The binder covers a patch of its target built from two helices, an exposed strand and the loops around them. The patch is rich in arginine, with greasy side chains between the charges. The target is a recombinase family protein from Francisella noatunensis, perhaps one domain of it, and the binder is an antibody Fv. Everything here is computed rather than measured: a model predicts the structures and scores the interfaces, and the binding changes come from those scores.

Target sequence: MSQRIGYIRVSSKNQNLDRQLEVMQKYNVEKLFQEKISARDTNREQLKELLKYTREKDVVYVESYSRLARSTADLLSLLDQFNKKGFGLCIR

Starting binder: VH: QVQLVQSGAEVKKPGSSVKVSCKASGYSISDYELHWVRQAPGQGLEWIGWIDVDIGSTEYNEKFKGKATITADESTNTAYMELSSLRSEDTAVYYCARTDDFFGFAYWGQGTLVTVSS VL: DIQMTQSPSTLSASVGDRVTITCRSSQSNKFPRVEILEEWYQQKPGKAPKLLIYKASNLYSGVPARFSGSGSGTEFTLTISSLQPDDFATYYCFQEDVLSITFGQGTKVEVK

Folding the sequences together gives this model.
Amino acid sequence: MSQRIGYIRVSSKNQNLDRQLEVMQKYNVEKLFQEKISARDTNREQLKELLKYTREKDVVYVESYSRLARSTADLLSLLDQFNKKGFGLCIR
Amino acid sequence: QVQLVQSGAEVKKPGSSVKVSCKASGYSISDYELHWVRQAPGQGLEWIGWIDVDIGSTEYNEKFKGKATITADESTNTAYMELSSLRSEDTAVYYCARTDDFFGFAYWGQGTLVTVSS
Amino acid sequence: DIQMTQSPSTLSASVGDRVTITCRSSQSNKFPRVEILEEWYQQKPGKAPKLLIYKASNLYSGVPARFSGSGSGTEFTLTISSLQPDDFATYYCFQEDVLSITFGQGTKVEVK
């Protein structure tokens, strides 16, 4: 049975967090991974945990591509992993 | 009430630059991506780029890299797009547009006509 | 990267006609489990575009039920089941994938 998994990445300000939580509720997300960025965003512990948790046919929900990666190269590498593991991805 | 209000029309000479503003009200510009789209007279829509103010990221259509610079000022809740080295083919209406949750560009500015002529 | 080609470029129609506009993308989805966003916009002269259809087939709030969207892969359609006077406008398809955001070239629907 596929699971709906959310990934949220926001600054420390929290304004965007409330909106992303509302979107996740509308999608009936069952498991949520949340990260906050620092002045330099080099730590992706919750994304790593999401990748360990997610199973084939699970669907990951994010607001936009910019929440997953800061560069096209990083995004393409991540999507290769999604494809190899059979993860779905829904944007907004 | 979400609203995007753009700066007024500009007439510019070739080789100069222009900075168009897009003031947001009814939400914080750090909450949603903000995009810029242009439309030359009698032509279709052309995407320029976006800014995600929350994480400090921008992306540009390859055509506009080195041409357009998108910035924002959270304290005034205003986004900006600067076009450099203006040429006559840059004459267009420039729109800012915001995405909305599960939807596409639900909110658009009124457009800013930039005319480049000598 | 991706080119979106609409067909036809101009369409003459009468009130009450069924109107179909087709949009084709130049490339198939490289990541079949990753959603590609497909949208339709309406624009009237001197005005900003308005969102009609999001995620290929969903009506945006306030859009009349006579509008519908369908399609998958590289081909998408917008249908107006019974054209109304307010529907004479230019229509744009839109695609957002991991690499690019692209509008189609537009389809002008005008009075026959």

Numbering runs sequentially along each chain. Binder residues carry VH or VL; the others belong to the target.

At the start, VH D52 and D54 form salt bridges with R67, VH D101 does so with R19, and VH F102 sits against V23, K26 and Y27. On the light chain, VL R33, V34 and E35 run along the strand at G88 to I91, VL F31 and V98 cover L76 and L79, and VL E39 and E96 pair with R92. Each step below is compared with the current lead, which at first is this design.

The first step combines VH D54->K/S57->A/F102->V. D54 bonds to S11 and forms a salt bridge with R67, S57 only grazes R70, and F102 covers V23, K26 and Y27. When introduced into this binder, the trio is predicted to impair binding to the target severely, so the current lead stays. The model finds no reliable placement, so there are no new contacts to read. Putting lysine's positive charge near R67 may contribute, but the three changes can't be separated.

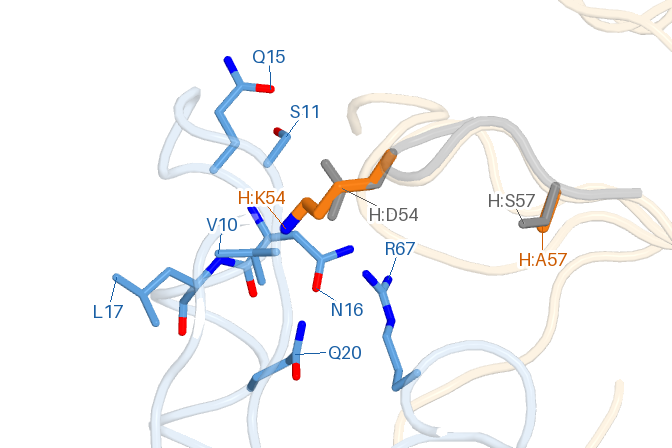
VH D54->K and S57->A, old side chains gray, new ones orange, and target V10, S11, Q15, N16, L17, Q20 and R67 blue. Throughout, dashed lines are the polar contacts of just the one model drawn; a bond that most other predictions lack is treated as absent in the text.

Let's talk about VH G104->Q with VL E38->R/L99->T. G104 only brushes R92, E38 has no lasting contact, and L99 rests on L76. The trio isn't expected to change binding to the target noticeably, and the current lead is kept. Q104 now hydrogen-bonds to R92 and T99 still touches L76, but VL E96 trades its salt bridge with R92 for contact with Y65. The gain and the loss may roughly cancel.

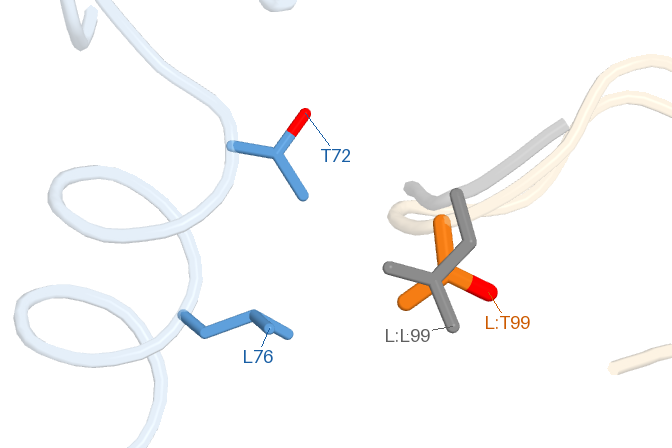
VL L99->T beside target T72 and L76.

The next step is VH D52->E with VL R33->Y/K55->R. D52 bonds to S66 and R67. R33 lies over G86, F87 and G88 and pairs backbone to backbone with L89. K55 reaches Y27 and the backbone of R92. The triple mutation is predicted to compromise affinity for the target badly, and the current lead holds. The new side chains can't be placed with any certainty, and no single substitution can be blamed.

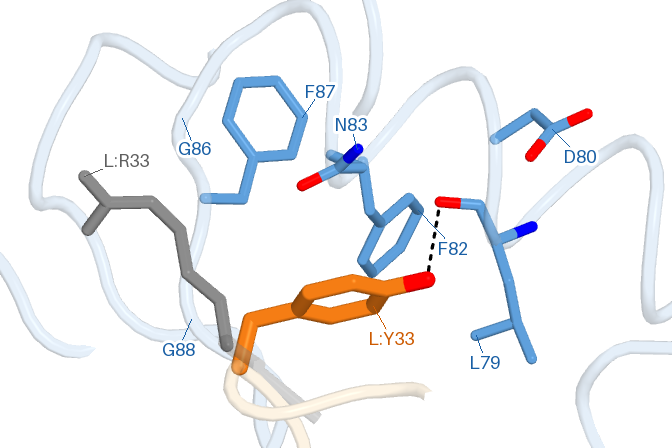
VL R33->Y with target L79, D80, F82, N83, G86, F87 and G88.

VH D54->F comes alone, replacing the aspartate that bonds to S11 and R67. The interaction between the target and the D54->F variant suffers heavily in the prediction, and the substitution is dropped. The predicted complex is too uncertain to show what F54 would touch. Phenylalanine can't replace the lost salt bridge, which may be the reason in this context.

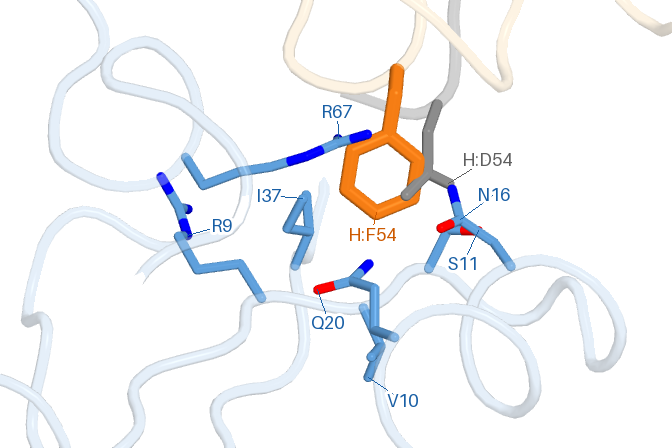
VH D54->F with target R9, V10, S11, N16, Q20, I37 and R67.

VL L37->W enlarges a leucine that nestles against I91 and R92. Engagement of the target by the L37->W variant is predicted to wane sharply, so the current lead remains. No dependable contacts emerge for W37. Tryptophan is much bulkier, and there may be no room for it here.

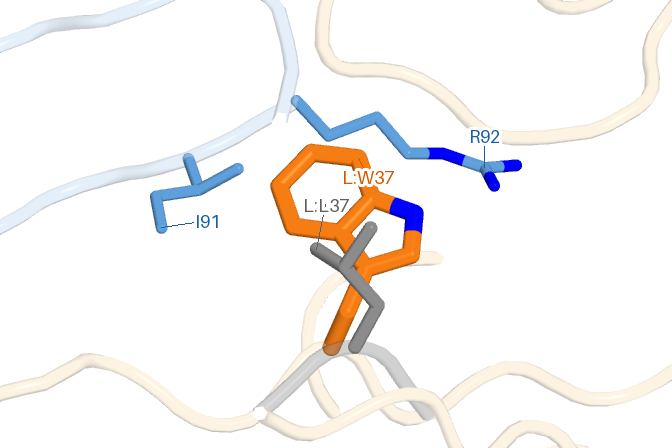
VL L37->W with target I91 and R92.

VL R33->K returns to the arginine over G86, F87 and G88, this time keeping its positive charge. When introduced into this binder, R33->K is predicted to impair binding to the target severely, and it isn't carried forward. Again the model can't settle the complex. Charge alone is probably not enough at this position; lysine lacks arginine's broad, flat end.

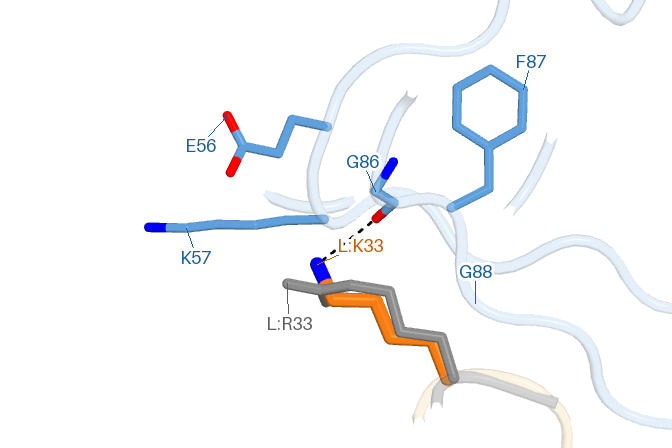
VL R33->K with target E56, K57, G86, F87 and G88.

Let's talk about VH D31->Y/F103->E with VL V98->I. D31 touches Q15 and bonds to R19 through its backbone, F103 bonds to R92 through its backbone, and V98 sits among Y65, L75 and L79. The trio isn't expected to change binding to the target much, and the current lead stays. Y31 gains a hydrogen bond to Q15 and lies along N16 and R19, E103 keeps its backbone bond, and I98 also reaches L76. Meanwhile VL E35 loses two hydrogen bonds and VH D101 comes near the like-charged E63, which may offset the gains.

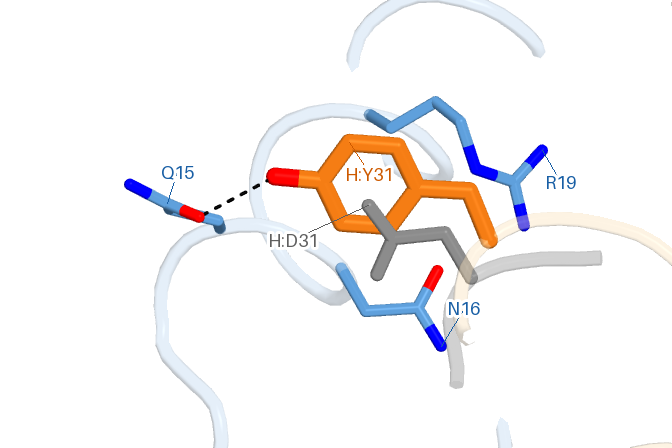
VH D31->Y with target Q15, N16 and R19.

The next step joins VH I55->Y with VL F31->Y/R33->Y. I55 lies against I37 and S66, F31 covers L76, L79 and D80, and R33 holds its place by the strand. The triple mutation is predicted to compromise affinity for the target, though less drastically than R33->K does, and the current lead is unchanged. No trustworthy arrangement appears. All three positions become tyrosine at once, so the cause stays open.

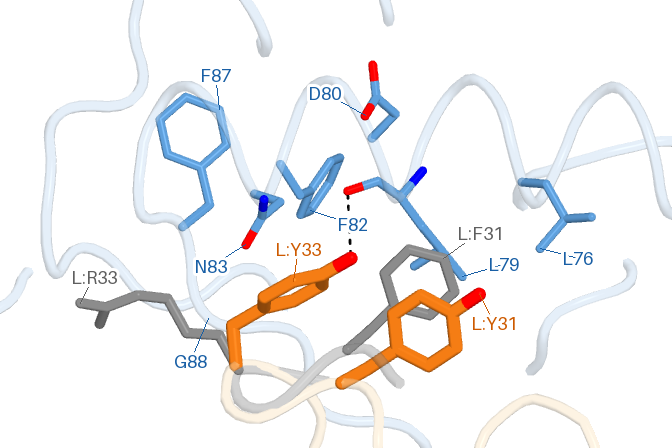
VL F31->Y and R33->Y with target L76, L79, D80, F82, N83, F87 and G88.

VH D101->E lengthens the aspartate that forms a salt bridge with R19 and touches V23. The interaction between the target and the D101->E variant suffers heavily in the prediction, and D101 is retained. The position of E101 is too uncertain to interpret. Since the charge is kept, the extra length is the likely problem.

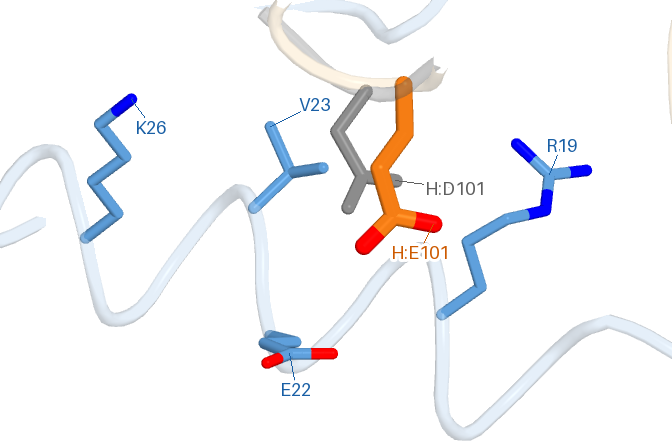
VH D101->E with target R19, E22, V23 and K26.

Now VH Y32->F/D54->F is combined with VL E35->N. Y32 rests on R19, D54 bonds to S11 and R67, and E35 bonds along Y65, L89 and I91. Engagement of the target by this variant is predicted to intensify, and all three substitutions enter the new current lead. F32 stays on R19, F54 spreads over R9, V10, N16, I37 and R67, and N35 keeps its bonds to L89 and I91 but not the one to Y65. Broad nonpolar contact may repay the lost salt bridge. The contacts don't show why F54 is accepted here but not alone, and either partner could matter.

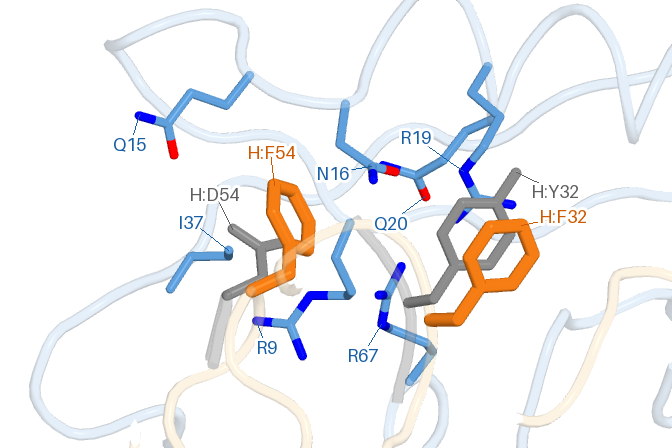
VH Y32->F and D54->F with target R9, Q15, N16, R19, Q20, I37 and R67.

VH G104->N changes a glycine that has no lasting target contact in the current lead. When introduced into this binder, G104->N is predicted to impair binding to the target severely, so the glycine stays. N104 can't be placed with confidence. The contacts offer no explanation, especially as glutamine is tolerated here within a trio.

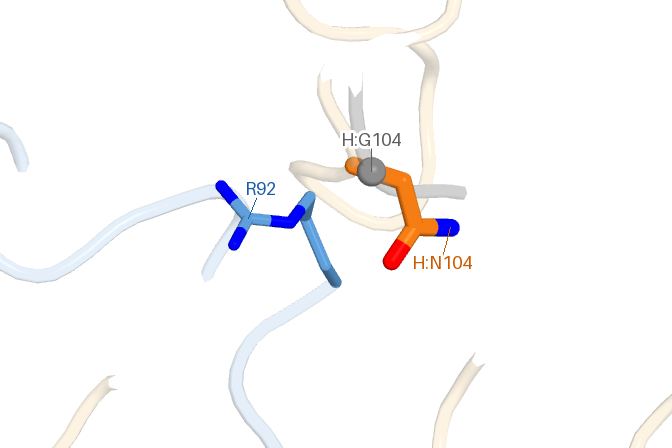
VH G104->N with target R92.

Let's talk about VL P32->R, at a proline that just grazes N83. It is expected to hurt binding to the target badly, and P32 is kept. The model gives no firm position for R32. A long, charged side chain may be hard to fit where a compact one sits.

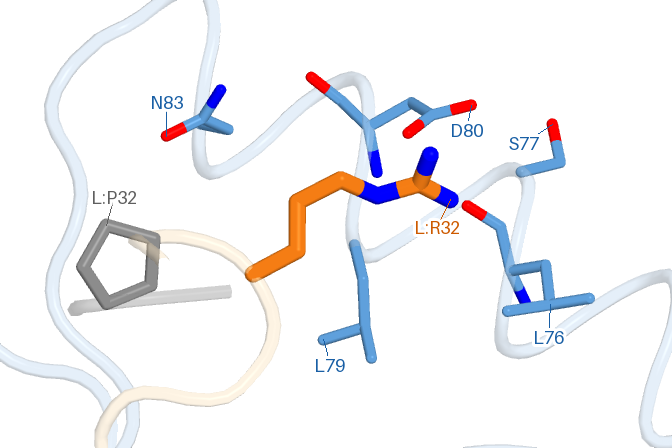
VL P32->R with target L76, S77, L79, D80 and N83.

VH S30->T adds a methyl group to a serine that lightly meets N16 and R67. The S30->T mutation is predicted to boost affinity for the target, and T30 joins the current lead. Its side chain hydrogen-bonds to Q15 and its backbone to N16. Threonine keeps serine's hydroxyl and is slightly larger, which may favor this closer contact.

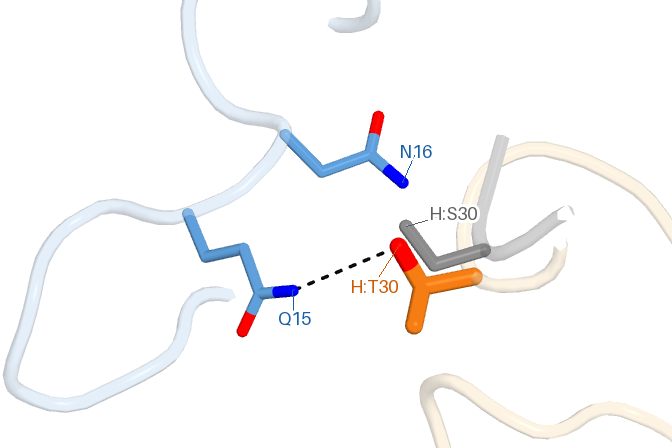
VH S30->T with target Q15 and N16.

VH G104->N returns, now alongside T30, with the glycine lightly touching R92. The interaction between the target and this variant suffers heavily in the prediction, and the current lead keeps G104. There is still no settled position for N104, and the contacts still give no reason.

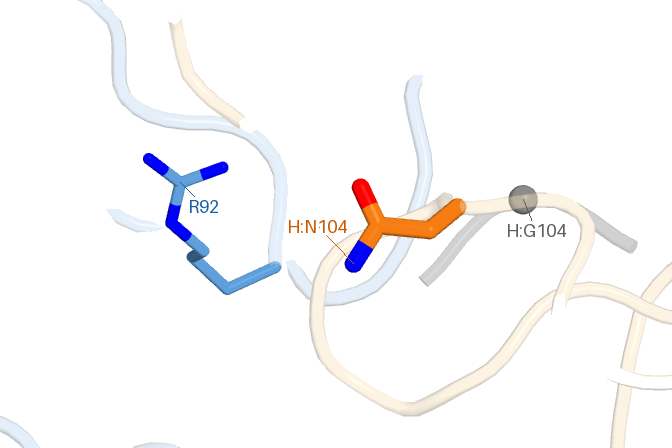
VH G104->N beside target R92, in the binder carrying T30.

Next come VH D31->L/F32->D with VL V98->L. D31 bonds to N16 and, through its backbone, to R19; F32 lies on R19; V98 fills a space among Y65, L75, L76 and L79. Engagement of the target by this variant is predicted to wane sharply, and none of the three is kept. No usable picture of the new contacts results. Leucine can't make D31's side-chain bond, and F32->D removes an aromatic surface, but neither effect is isolated.

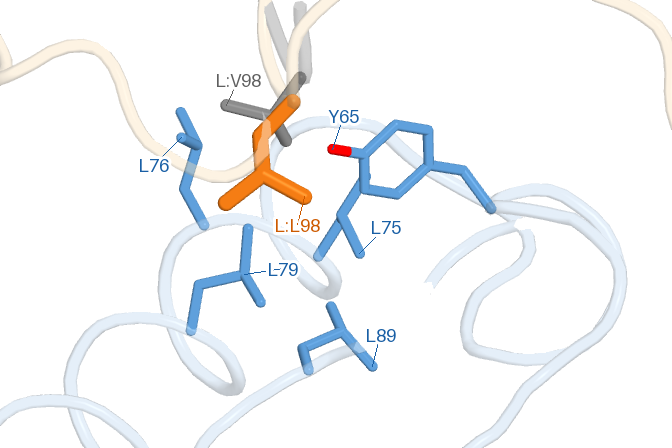
VL V98->L with target Y65, L75, L76, L79 and L89.

VH D101->N keeps nearly the size of the aspartate that pairs with R19 but removes its charge. When introduced into this binder, D101->N is predicted to impair binding to the target severely, and D101 stays. The model is unsure where N101 goes. The lost charge next to R19 is the likely reason, which complements the result with glutamate.

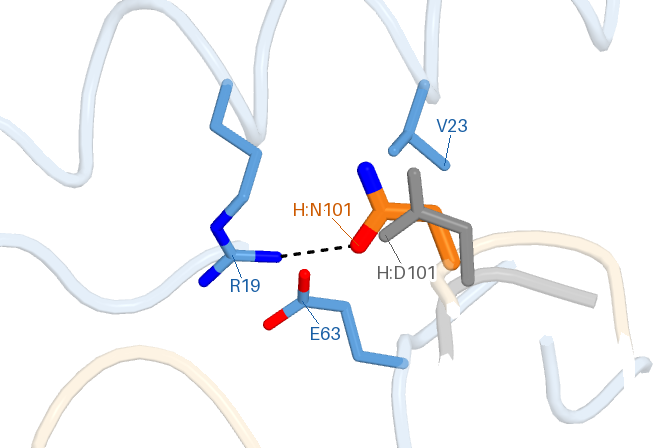
VH D101->N with target R19, V23 and E63.

Let's talk about VL D97->Y, where the aspartate only skims Y65. It is expected to help binding to the target greatly, and Y97 enters the current lead. Y97 itself still only skims Y65. Nearby, VL V98 gains a backbone bond to Y65, L99 reaches T72 and L37 shifts from I91 to R92. These modest changes don't clearly explain so large a gain.

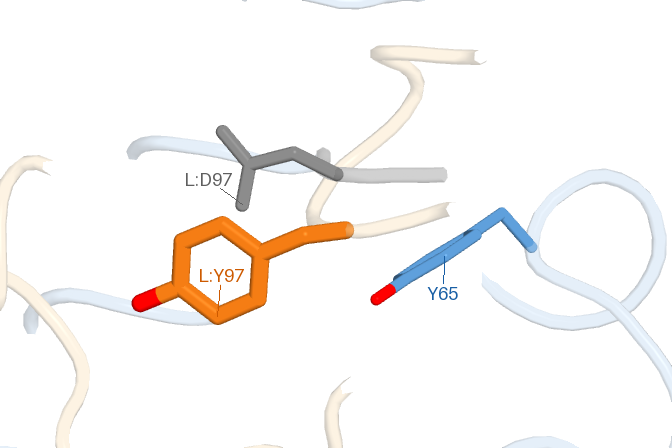
VL D97->Y with target Y65.

VH G104->N is tried in this background too, where the glycine has no lasting target contact. The G104->N mutation is predicted to compromise affinity for the target badly, and G104 remains. This time N104 can be placed, but it makes no steady contact, and the only listed loss is the bond from VH D31 to N16. That seems too little to account for the drop.

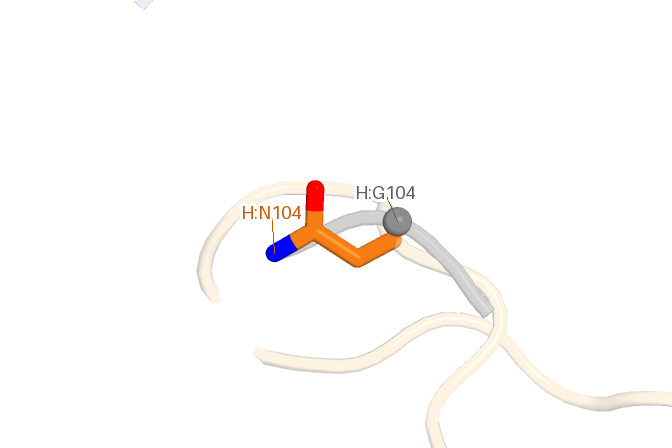
VH G104->N, with no target residue close enough to be drawn.

The overall best is therefore the design reached with VL D97->Y. It carries VH S30->T/Y32->F/D54->F and VL E35->N/D97->Y, and it is predicted to bind far better than the start, through a confidently modelled interface.

Final binder: VH: QVQLVQSGAEVKKPGSSVKVSCKASGYSITDFELHWVRQAPGQGLEWIGWIDVFIGSTEYNEKFKGKATITADESTNTAYMELSSLRSEDTAVYYCARTDDFFGFAYWGQGTLVTVSS VL: DIQMTQSPSTLSASVGDRVTITCRSSQSNKFPRVNILEEWYQQKPGKAPKLLIYKASNLYSGVPARFSGSGSGTEFTLTISSLQPDDFATYYCFQEYVLSITFGQGTKVEVK

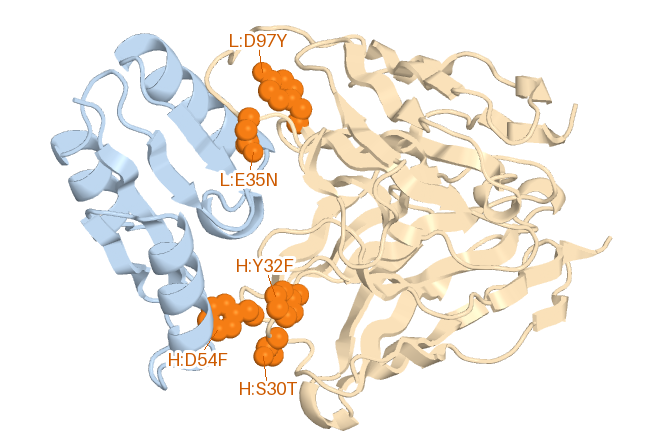
The whole final complex, target pale blue and binder pale orange, with the side chains that differ from the start as orange spheres.

What this target wants, as far as the predictions favor anything, is a negative charge at R19, nonpolar cover around R9 and I37, and a close fit along the strand. VH D101 is the clearest case: it needs both the charge and the length of aspartate, since asparagine and glutamate each fail alone. VH D52 and VL E96 supply acids to R67 and R92, though D52->E is tested only in a group. At VH 32 an aromatic residue suits R19. At VH 54 phenylalanine works in the final context but not by itself in the starting binder, so it shouldn't be treated as a portable improvement. Threonine is favored at VH 30.

On the light chain, R33 should stay, since lysine fails alone and tyrosine fails in both groups that include it. L37 should not grow to tryptophan, and P32 should not become arginine. V98 wants a modest aliphatic side chain: isoleucine is tolerated in one group, while leucine appears in a group that fails. Asparagine at VL 35 is accepted, with its own share of the gain unknown, and tyrosine at VL 97 is strongly favored without a clear contact to explain it. Asparagine at VH G104 is best avoided, having failed in three backgrounds.